Designing a minibinder against Algoriphagus TonB

This site on the energy transducer TonB from Algoriphagus posed a mixed chemical problem. Its strands presented methionine, leucine and proline side chains, with charged residues and backbone groups close by. A binder had to cover the greasy surface while also accommodating polar groups that are costly to take out of water.

Target sequence: MKNQSVSKLVFFLLVIFSWMSHPAEVKAQETVQKEVDEMPVPPGGMEGFTKYMIENLNYPTSAKEAKIEGMVMVTFVVKSDGSVDAVEILRGIGGGCDEEAVRVVKNSGKWTPGKKEGKAVAAQMTLPVQFKL

The starting design, a helical minibinder of 93 residues: DEYNDDGIDDNASPGAQDQALAEPFVAIVDIADELGMEYLEKFFEIMMNFYLDYERLREEGASKEEIRELFREFRRKLRELYRELKRERRRRQ

Folding the sequences together gives this model.
């Protein structure tokens, strides 16, 4: 009648203590995998992400006035817990569009993490964000 | 038929670890932006269709080989777009 509940409880308590004592070290431990078996997936899949973008992407007023259009390429990390981190612009178009692309990606919610050998891992993503008038 | 020199690295996502996204795609986007919005839309469509097809295949329980074929098709479409961009840029010179 031995069960896994005791082992999981001890593991859970150890994680809590480590986090309380050395939170910065926990953040530094996660290595971004260059190769994964499964790519990260946005909340609601790509269809849900498209709807999120339609509802939440704000065309900057300065960009509208200057008639700036184009594609911002954003890179970021989906961590093993599904959180989005390290959001950077690979290629921007200016006019406030780059900052807006970063904002919407940062606020996109919890992703399904990438997987390697059946385990959730941190993985890099690159997405185009289109600004069209 | 050599696949080199087009900025798409076949080793960036080998085997079951194939990944769609790499910095070399910035070069494609830069030329597309120079040539006009029509070409940016072609690139965007290739990228979005790839992600949608990937999600569909994963939901259907597709085999590793089916996923690899999707990645090969994606890379082929990007190479075709890149060659089209280079030809059009030369034509405008």
């Amino acid at each position: 009648m031995k069960n896994q509940s005791v082992s999981k409880l001890v593991f859970f308590l150890l994680v809590i203590f480590s986090w309380m004592s050395h939170p910065a070290e926990v953040k530094a431990q996660e290595t971004v995998q260059k190769e994964v078996d499964e790519m990260p997936v946005p909340p609601g899949g790509m269809e849900g992400f498209t709807k999120y973008m339609i509802e939440n992407l704000n065309y900057p007023t300065s960009a509208k006035e200057a008639k700036i259009e184009g594609m911002v390429m954003v890179t970021f990390v989906v961590k093993s817990d599904g959180s989005v981190d390290a959001v950077e612009i690979l290629r921007g178009i200016g006019g406030g569009c780059d900052e807006e692309a970063v904002r919407v990606v940062k606020n996109s919610g919890k992703w399904t993490p990438g997987k390697k050998e059946g385990k959730a891992v941190a993985a890099q993503m690159t997405l185009p964000v289109q600004f069209k008038l | 038929d050599e696949y080199n020199d087009d900025g798409i690295d076949d080793n960036a996502s080998p085997g079951a670890q194939d990944q769609a996204l790499a910095e070399p795609f910035v070069a494609i986007v830069d030329i597309a932006d120079e040539l006009g919005m029509e070409y940016l839309e072609k690139f965007f469509e290739i990228m979005m269709n790839f992600y949608l097809d990937y999600e569909r295949l994963r939901e259907e329980g597709a085999s590793k080989e089916e996923i690899r074929e999707l990645f090969r098709e994606f890379r082929r479409k990007l190479r075709e777009l890149y060659r089209e961009l280079k030809r059009e840029r030369r034509r405008r010179q």

All structures and changes in binding described here came from computation, and none was measured. Each mutant was made from the best design so far and compared with it. Residues of the target are labelled "target" or "TonB", and all others belong to the binder.

1. Leu40 to Phe was combined with Met48 to Gln, both in helix 2. The leucine had rested against target Gly70 and Met71, and the methionine against target Met46. The modelled interface deteriorated, and the starting design was kept. Phe40 had the same partners as before, but Gln48 found no steady contact, the binder shifted, and Leu52 also came away from target Met46. Losing nonpolar cover there was a plausible cause, although the bulkier ring at 40 could have contributed.

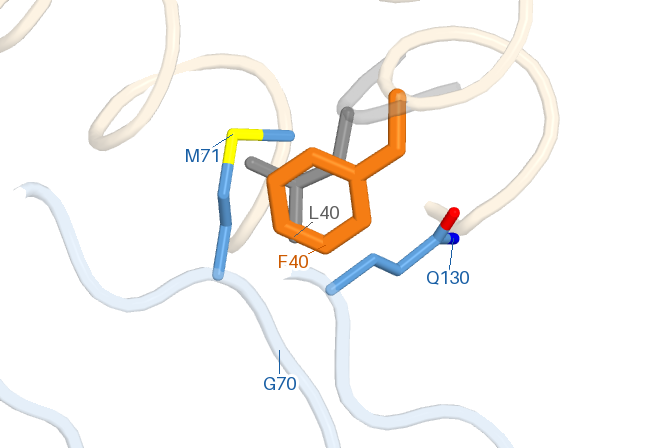
Leu40 to Phe beside target Gly70, Met71 and Gln130, with the old side chain in gray, the new one in orange and target residues in blue. Here and below, any dashes link polar atoms that lie close in one sampled model; the text counts only contacts that most of the models share.

2. Glu55 to Gln removed a charge from helix 2, where the glutamate had touched target Val41, Gly45 and Met46 and hydrogen-bonded to the backbone of the last. Predicted affinity stayed about the same, and the mutation was not kept. In a shifted pose, Gln55 retained the backbone bond and the contact with target Gly45, suggesting that a neutral amide could do this job.

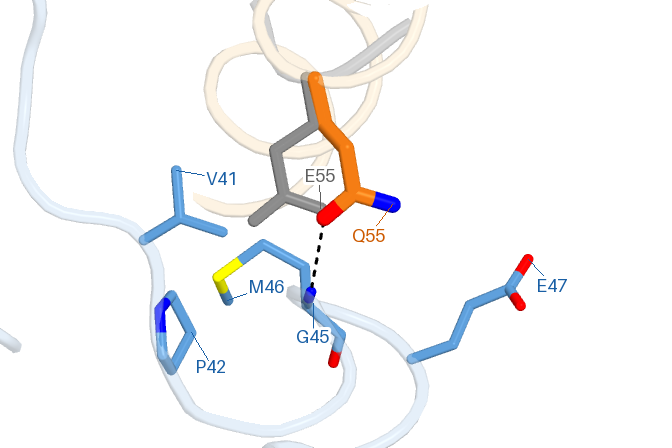
Glu55 to Gln, with target Val41, Gly45 and Met46.

3. Asp18 to Ile in helix 1 came with Glu55 to Arg. Asp18 had no steady partner, whereas Glu55 held its hydrogen bond to the backbone of target Met46. The predicted effect was strongly negative, and the pair was discarded. The mutant could not be placed reliably on TonB, so there were no new contacts to interpret. One possibility was that arginine, whose side chain cannot accept a hydrogen bond as glutamate and glutamine can, broke that attachment, but the isoleucine could not be cleared of blame.

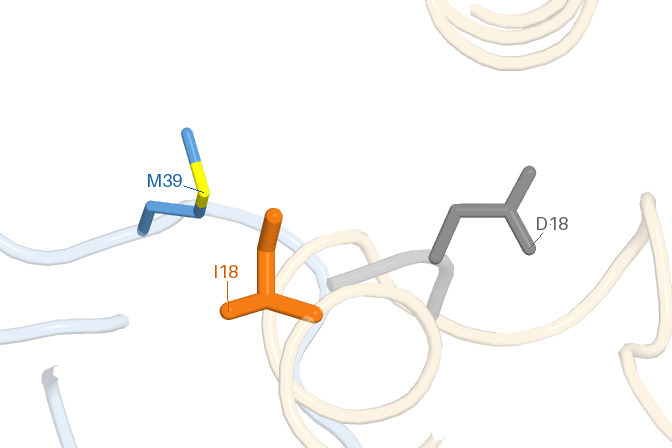
Asp18 to Ile near target Met39, with the mutant laid onto the earlier design's pose.

4. Gln19 to Phe put a ring at a helix 1 position that had made no lasting contact with TonB. It was computed to be roughly neutral and was left out. The pose moved, Phe19 met target Met39, its backbone hydrogen-bonded with target Thr126, and Ala20 reached target Gln124. These added contacts did not explain the absence of a gain.

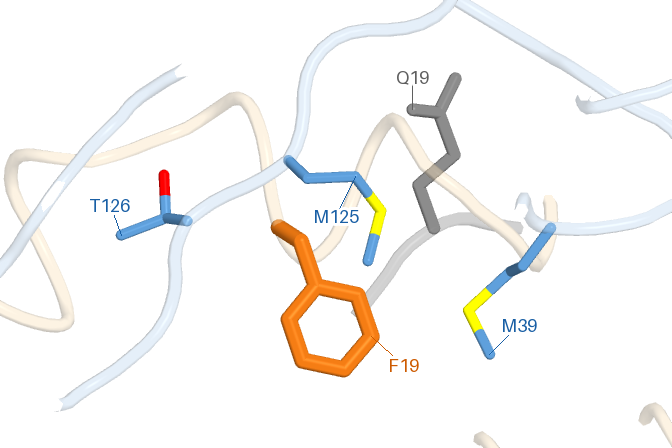
Gln19 to Phe near target Met39, Met125 and Thr126, with the old binder laid onto the new pose.

5. Met47 to Phe changed a helix 2 residue that had leaned on target Pro128. Predicted affinity rose, and this became the best design so far. With the binder repositioned, Phe47 covered target Leu127 as well as Pro128, and Phe43 also reached that proline. The gain belonged to this mutation alone, probably because a broad, rigid ring fitted the nonpolar strand surface better than a flexible methionine.

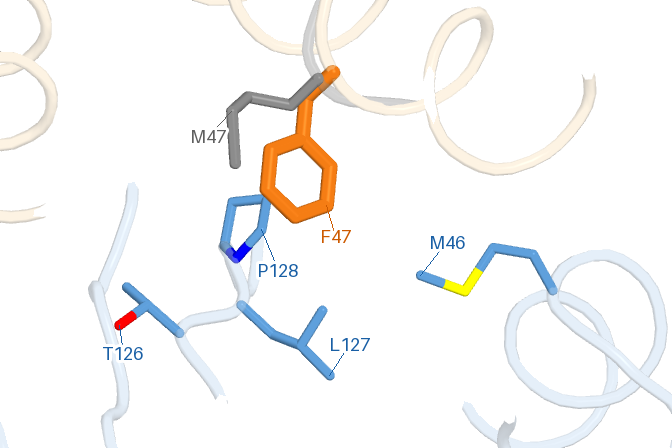
Met47 to Phe, with target Met46, Thr126, Leu127 and Pro128.

6. Glu41 to Lys and Arg58 to Glu reversed charges toward opposite ends of helix 2. Glu41 had formed a salt bridge with target Lys132, and Arg58 had lain against target Glu38. The mutant underperformed by a wide margin in silico and was dropped. The pose shifted, Lys41 had no stable partner, and Glu58 sat near the like charge of target Glu38. The binder's net charge was unchanged, so local mismatches were the likely problem, though the share of each was unknown.

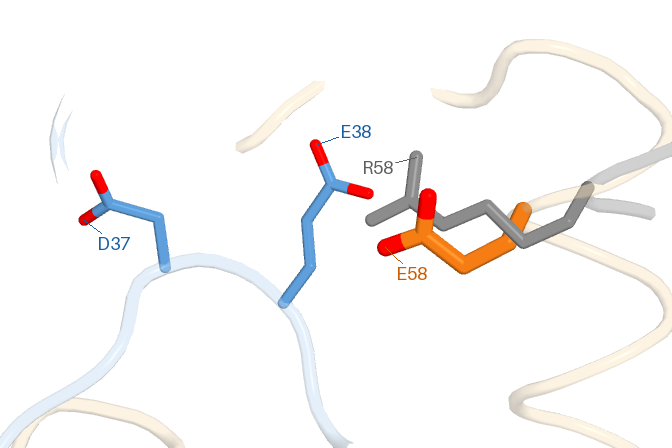
Arg58 to Glu beside target Asp37 and Glu38.

7. Phe25 to Met in helix 1 accompanied Tyr51 to Met in helix 2. Phe25 had contacted target Met73 and Thr126, and Tyr51 had sat among target Met39, Met46 and Met125. The modelled interface improved, and both mutations were carried forward. Met25 only grazed the old partners and Met51 lay against target Met46, but Ser13 and Pro14 now engaged the target loop from Glu35 to Asp37, including a hydrogen bond to its backbone at Val36. Slimmer, flexible side chains may have let the start of helix 1 settle against that loop.

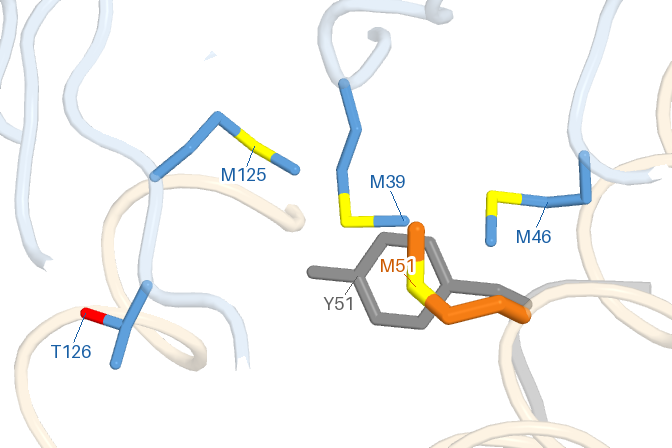
Tyr51 to Met among target Met39, Met46, Met125 and Thr126.

8. Met37 to Arg and Phe44 to Arg added positive charge to helix 2. Met37 had touched target Glu69 and Lys132, while Phe44 had covered target Met71, Pro128 and Gln130. The predicted effect was negligible, and neither was retained. Arg37 made a salt bridge with target Glu69 and a hydrogen bond to the backbone of target Leu133. Arg44 made only glancing contact, however, and Ser13 and Pro14 left the target loop, so gains and losses may have cancelled.

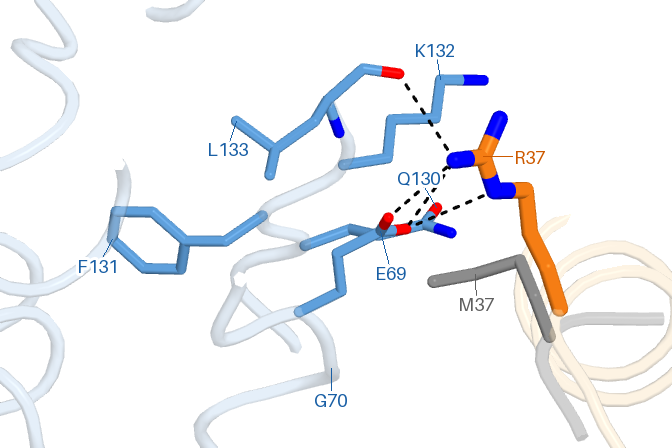
Met37 to Arg, with target Glu69, Lys132 and Leu133.

9. Asp33 to Glu lengthened a helix 1 residue salt-bridged to target Arg91, while Phe44 to Val shrank the side chain over target Met71, Pro128 and Gln130. The combination was computed to be unfavorable and was set aside. Glu33 kept the bridge and added a hydrogen bond to the backbone of target Met71, but Val44 hardly reached TonB and Phe43 lost target Met73. Thinner packing, perhaps with valine's low helix propensity, seemed the likelier cause, although neither mutation was tested alone.

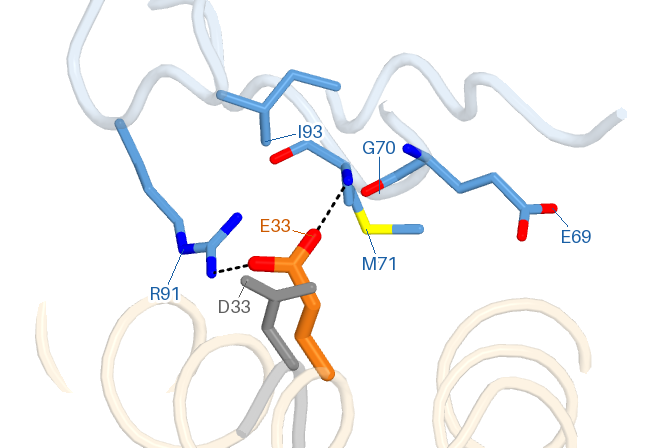
Asp33 to Glu near target Gly70, Met71 and Arg91.

10. Pro14 to His and Val26 to Gln both lay in helix 1. The proline had rested on target Asp37, and the valine against target Met73, Leu90 and Arg91. Predicted affinity fell, so neither was kept. His14 merely brushed target Glu35, and Gln26 hydrogen-bonded to the backbone of target Leu90 but lost target Met73. Ser13 and Ala16 gave up their hydrogen bonds to the target loop, though Gln17 and Asp18 gained contacts. Either the rearrangement at that loop or a polar group in a greasy spot could have been responsible.

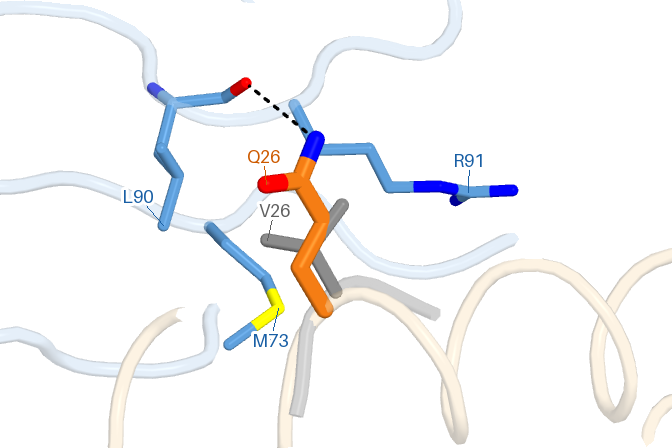
Val26 to Gln, with target Met73, Leu90 and Arg91.

11. Phe47 to Tyr added a hydroxyl to the ring over target Leu127 and Pro128, and Arg58 to Lys replaced a residue then salt-bridged to target Glu38. The mutant performed about equally in silico and was not adopted. Tyr47 kept the ring's contacts and hydrogen-bonded to the backbone of target Thr126. Lys58 kept the bridge, touched target Val41 and bonded to the backbone of target Met39. The new hydrogen bonds may only have repaid the cost of removing water from those groups.

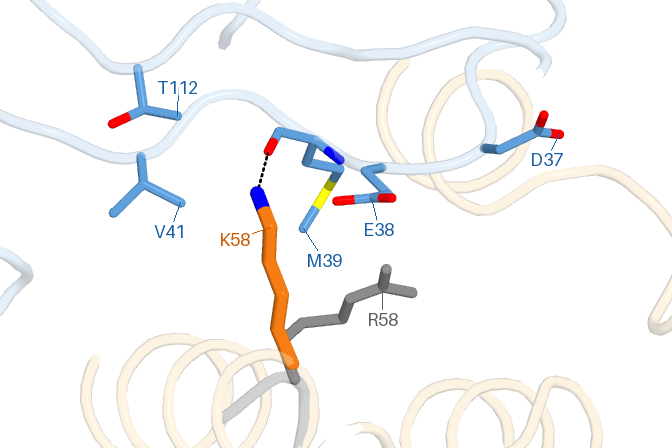
Arg58 to Lys near target Glu38, Met39 and Val41.

12. Gly15 to Tyr in helix 1 was paired with Phe43 to Asp in helix 2. The glycine had just skimmed target Lys34 and Val36, whereas Phe43 had pressed against target Met71, Met73 and Pro128. The modelled interface deteriorated, and the pair was rejected. Tyr15 spread across the target loop and reached target Ala123 and Gln124, but Ser13 and Pro14 lost their hold, and Asp43 scarcely met target Met71. Putting a carboxylate over nonpolar surface probably cost more than any benefit from the tyrosine, which may itself have been disruptive.

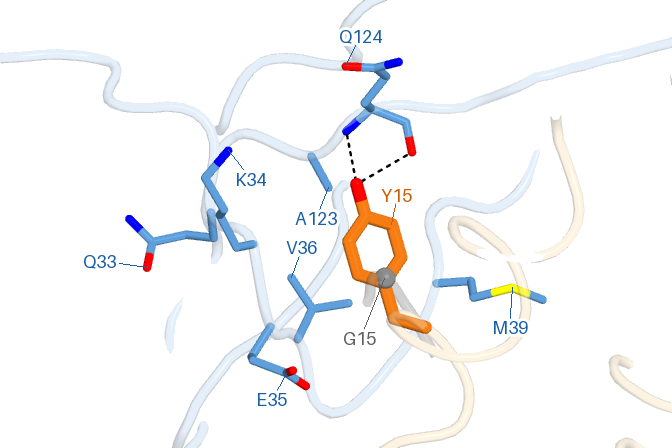
Gly15 to Tyr among target Lys34, Glu35, Val36, Met39, Ala123 and Gln124.

13. Asp18 to Phe was made together with Phe44 to Tyr. Asp18 had been in faint contact with target Gln124, Met125 and Thr126, and Phe44 still lay over target Met71, Pro128 and Gln130. This mutant outperformed the best design so far in silico and replaced it. Phe18 settled against target Met39, Met125 and Thr126, while Tyr44 stayed on target Met71 and Pro128. Elsewhere, Met37 gained target Gln130 and Phe71 lost target Met39. New nonpolar packing at 18 was an appealing explanation, but it could not be separated from the change at 44.

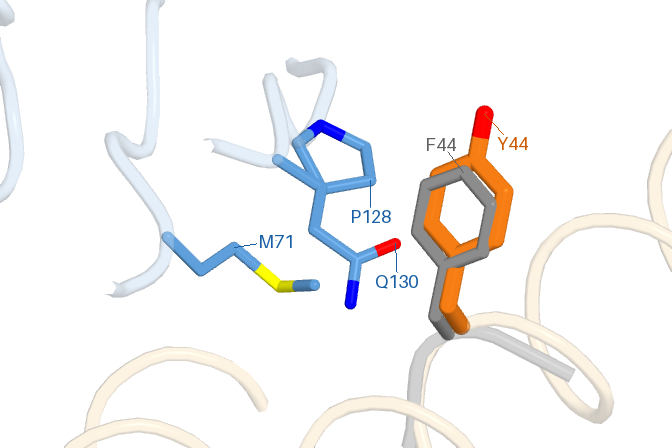
Phe44 to Tyr, with target Met71, Pro128 and Gln130.

14. Gln19 to Asp and Leu40 to Glu introduced acids where the glutamine had touched target Gln124 and the leucine target Gly70 and Met71. Predicted affinity was essentially unchanged, and both were left behind. Asp19 nearly lost its partner, Glu40 kept only target Gly70, and Glu41 gained a hydrogen bond to target Gln130. Position 40 apparently tolerated a charge, at least in this combination.

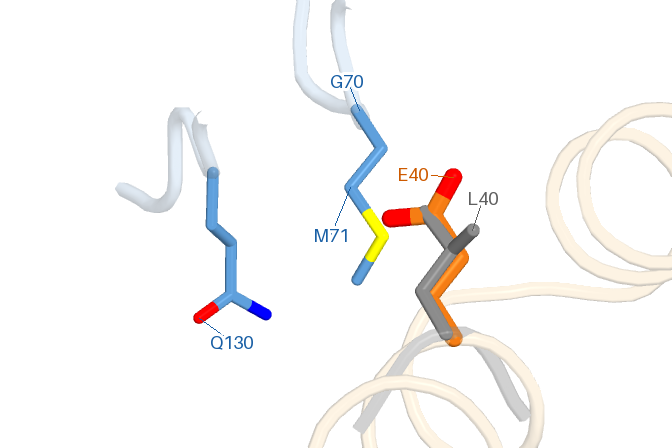
Leu40 to Glu beside target Gly70, Met71 and Gln130.

15. Met37 to Phe altered the helix 2 residue lying against target Glu69, Gln130 and Lys132. The modelled interface neither improved nor deteriorated appreciably, so methionine stayed. The ring kept those partners and added target Gly70 and Phe131. Extra nonpolar bulk may have been worth little on this largely polar edge.

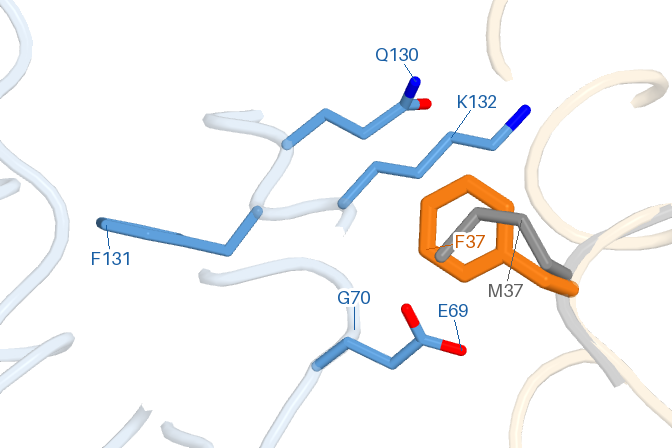
Met37 to Phe among target Glu69, Gly70, Gln130, Phe131 and Lys132.

16. Gln19 to Glu exchanged the amide next to target Gln124 for an acid of similar shape. The predicted effect was neutral, and glutamine was retained. Glu19 made the same contact. Together with the phenylalanine and aspartate mutants, this suggested that position 19 had little side-chain preference.

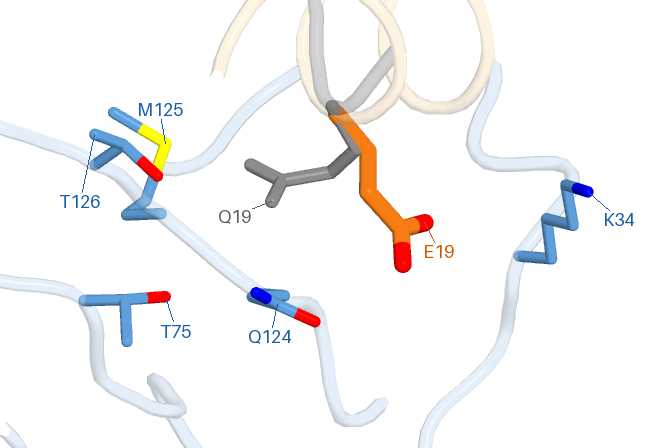
Gln19 to Glu near target Lys34, Gln124 and Thr126.

17. Phe50 to His and Arg58 to Trp were both in helix 2. Phe50 had only brushed target Met39, while Arg58 had lain along target Glu38 and hydrogen-bonded to the backbone of target Asp37. The pair was computed to make little difference and was not taken up. His50 had no steady contact, Trp58 stayed against target Glu38 without the hydrogen bond, and Pro14 reached target Met39. A positive charge at 58 therefore seemed dispensable here.

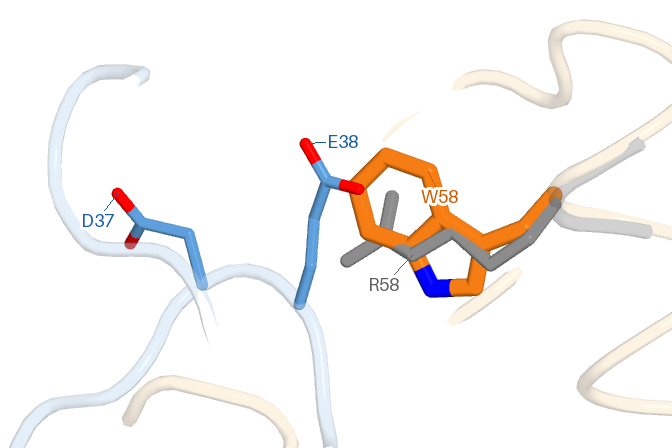
Arg58 to Trp beside target Asp37 and Glu38.

The best design overall was mutant 13, which carried Asp18 to Phe, Phe25 to Met, Phe44 to Tyr, Met47 to Phe and Tyr51 to Met. It far outperformed the starting design in silico, and its interface was predicted with confidence.

Final sequence: DEYNDDGIDDNASPGAQFQALAEPMVAIVDIADELGMEYLEKFYEIFMNFMLDYERLREEGASKEEIRELFREFRRKLRELYRELKRERRRRQ

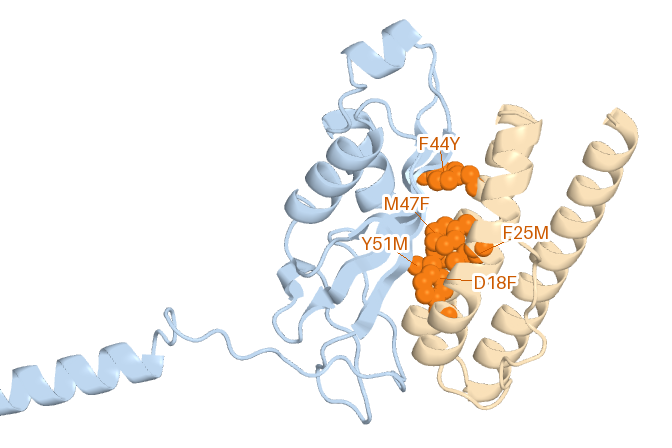
The whole final complex, with TonB in pale blue, the binder in pale orange and the side chains that differ from the start as orange spheres.

The predictions favored an aromatic center over target Met71, Met73, Leu127 and Pro128, supplied by Phe43, Tyr44 and Phe47, with the clearest evidence for the ring at 47. Around it they favored nonpolar side chains: Val26 by target Leu90, Met48 by target Met46, and Phe18 by target Met39 and Met125. Larger was not always better, since methionines at 25 and 51 were jointly preferred to rings.

At the rim, the favored design kept acids at 30 and 33 for target Arg91 and at 41 for target Lys132, a hydrogen-bond acceptor at 55 for the backbone of target Met46, and residues 13 to 16 along the target loop from Lys34 to Asp37. Positions 19 and 37 accepted varied chemistry, and 58 took arginine, lysine or tryptophan. The changes to avoid, all inferred from paired mutations, were charge reversals at 41, 55 and 58, polar side chains at 26, 43 and 48, and a small one at 44. Extra contacts at the edge often left predicted affinity where it was, so the predictions favored fitting the nonpolar center first and keeping the surrounding charges compatible.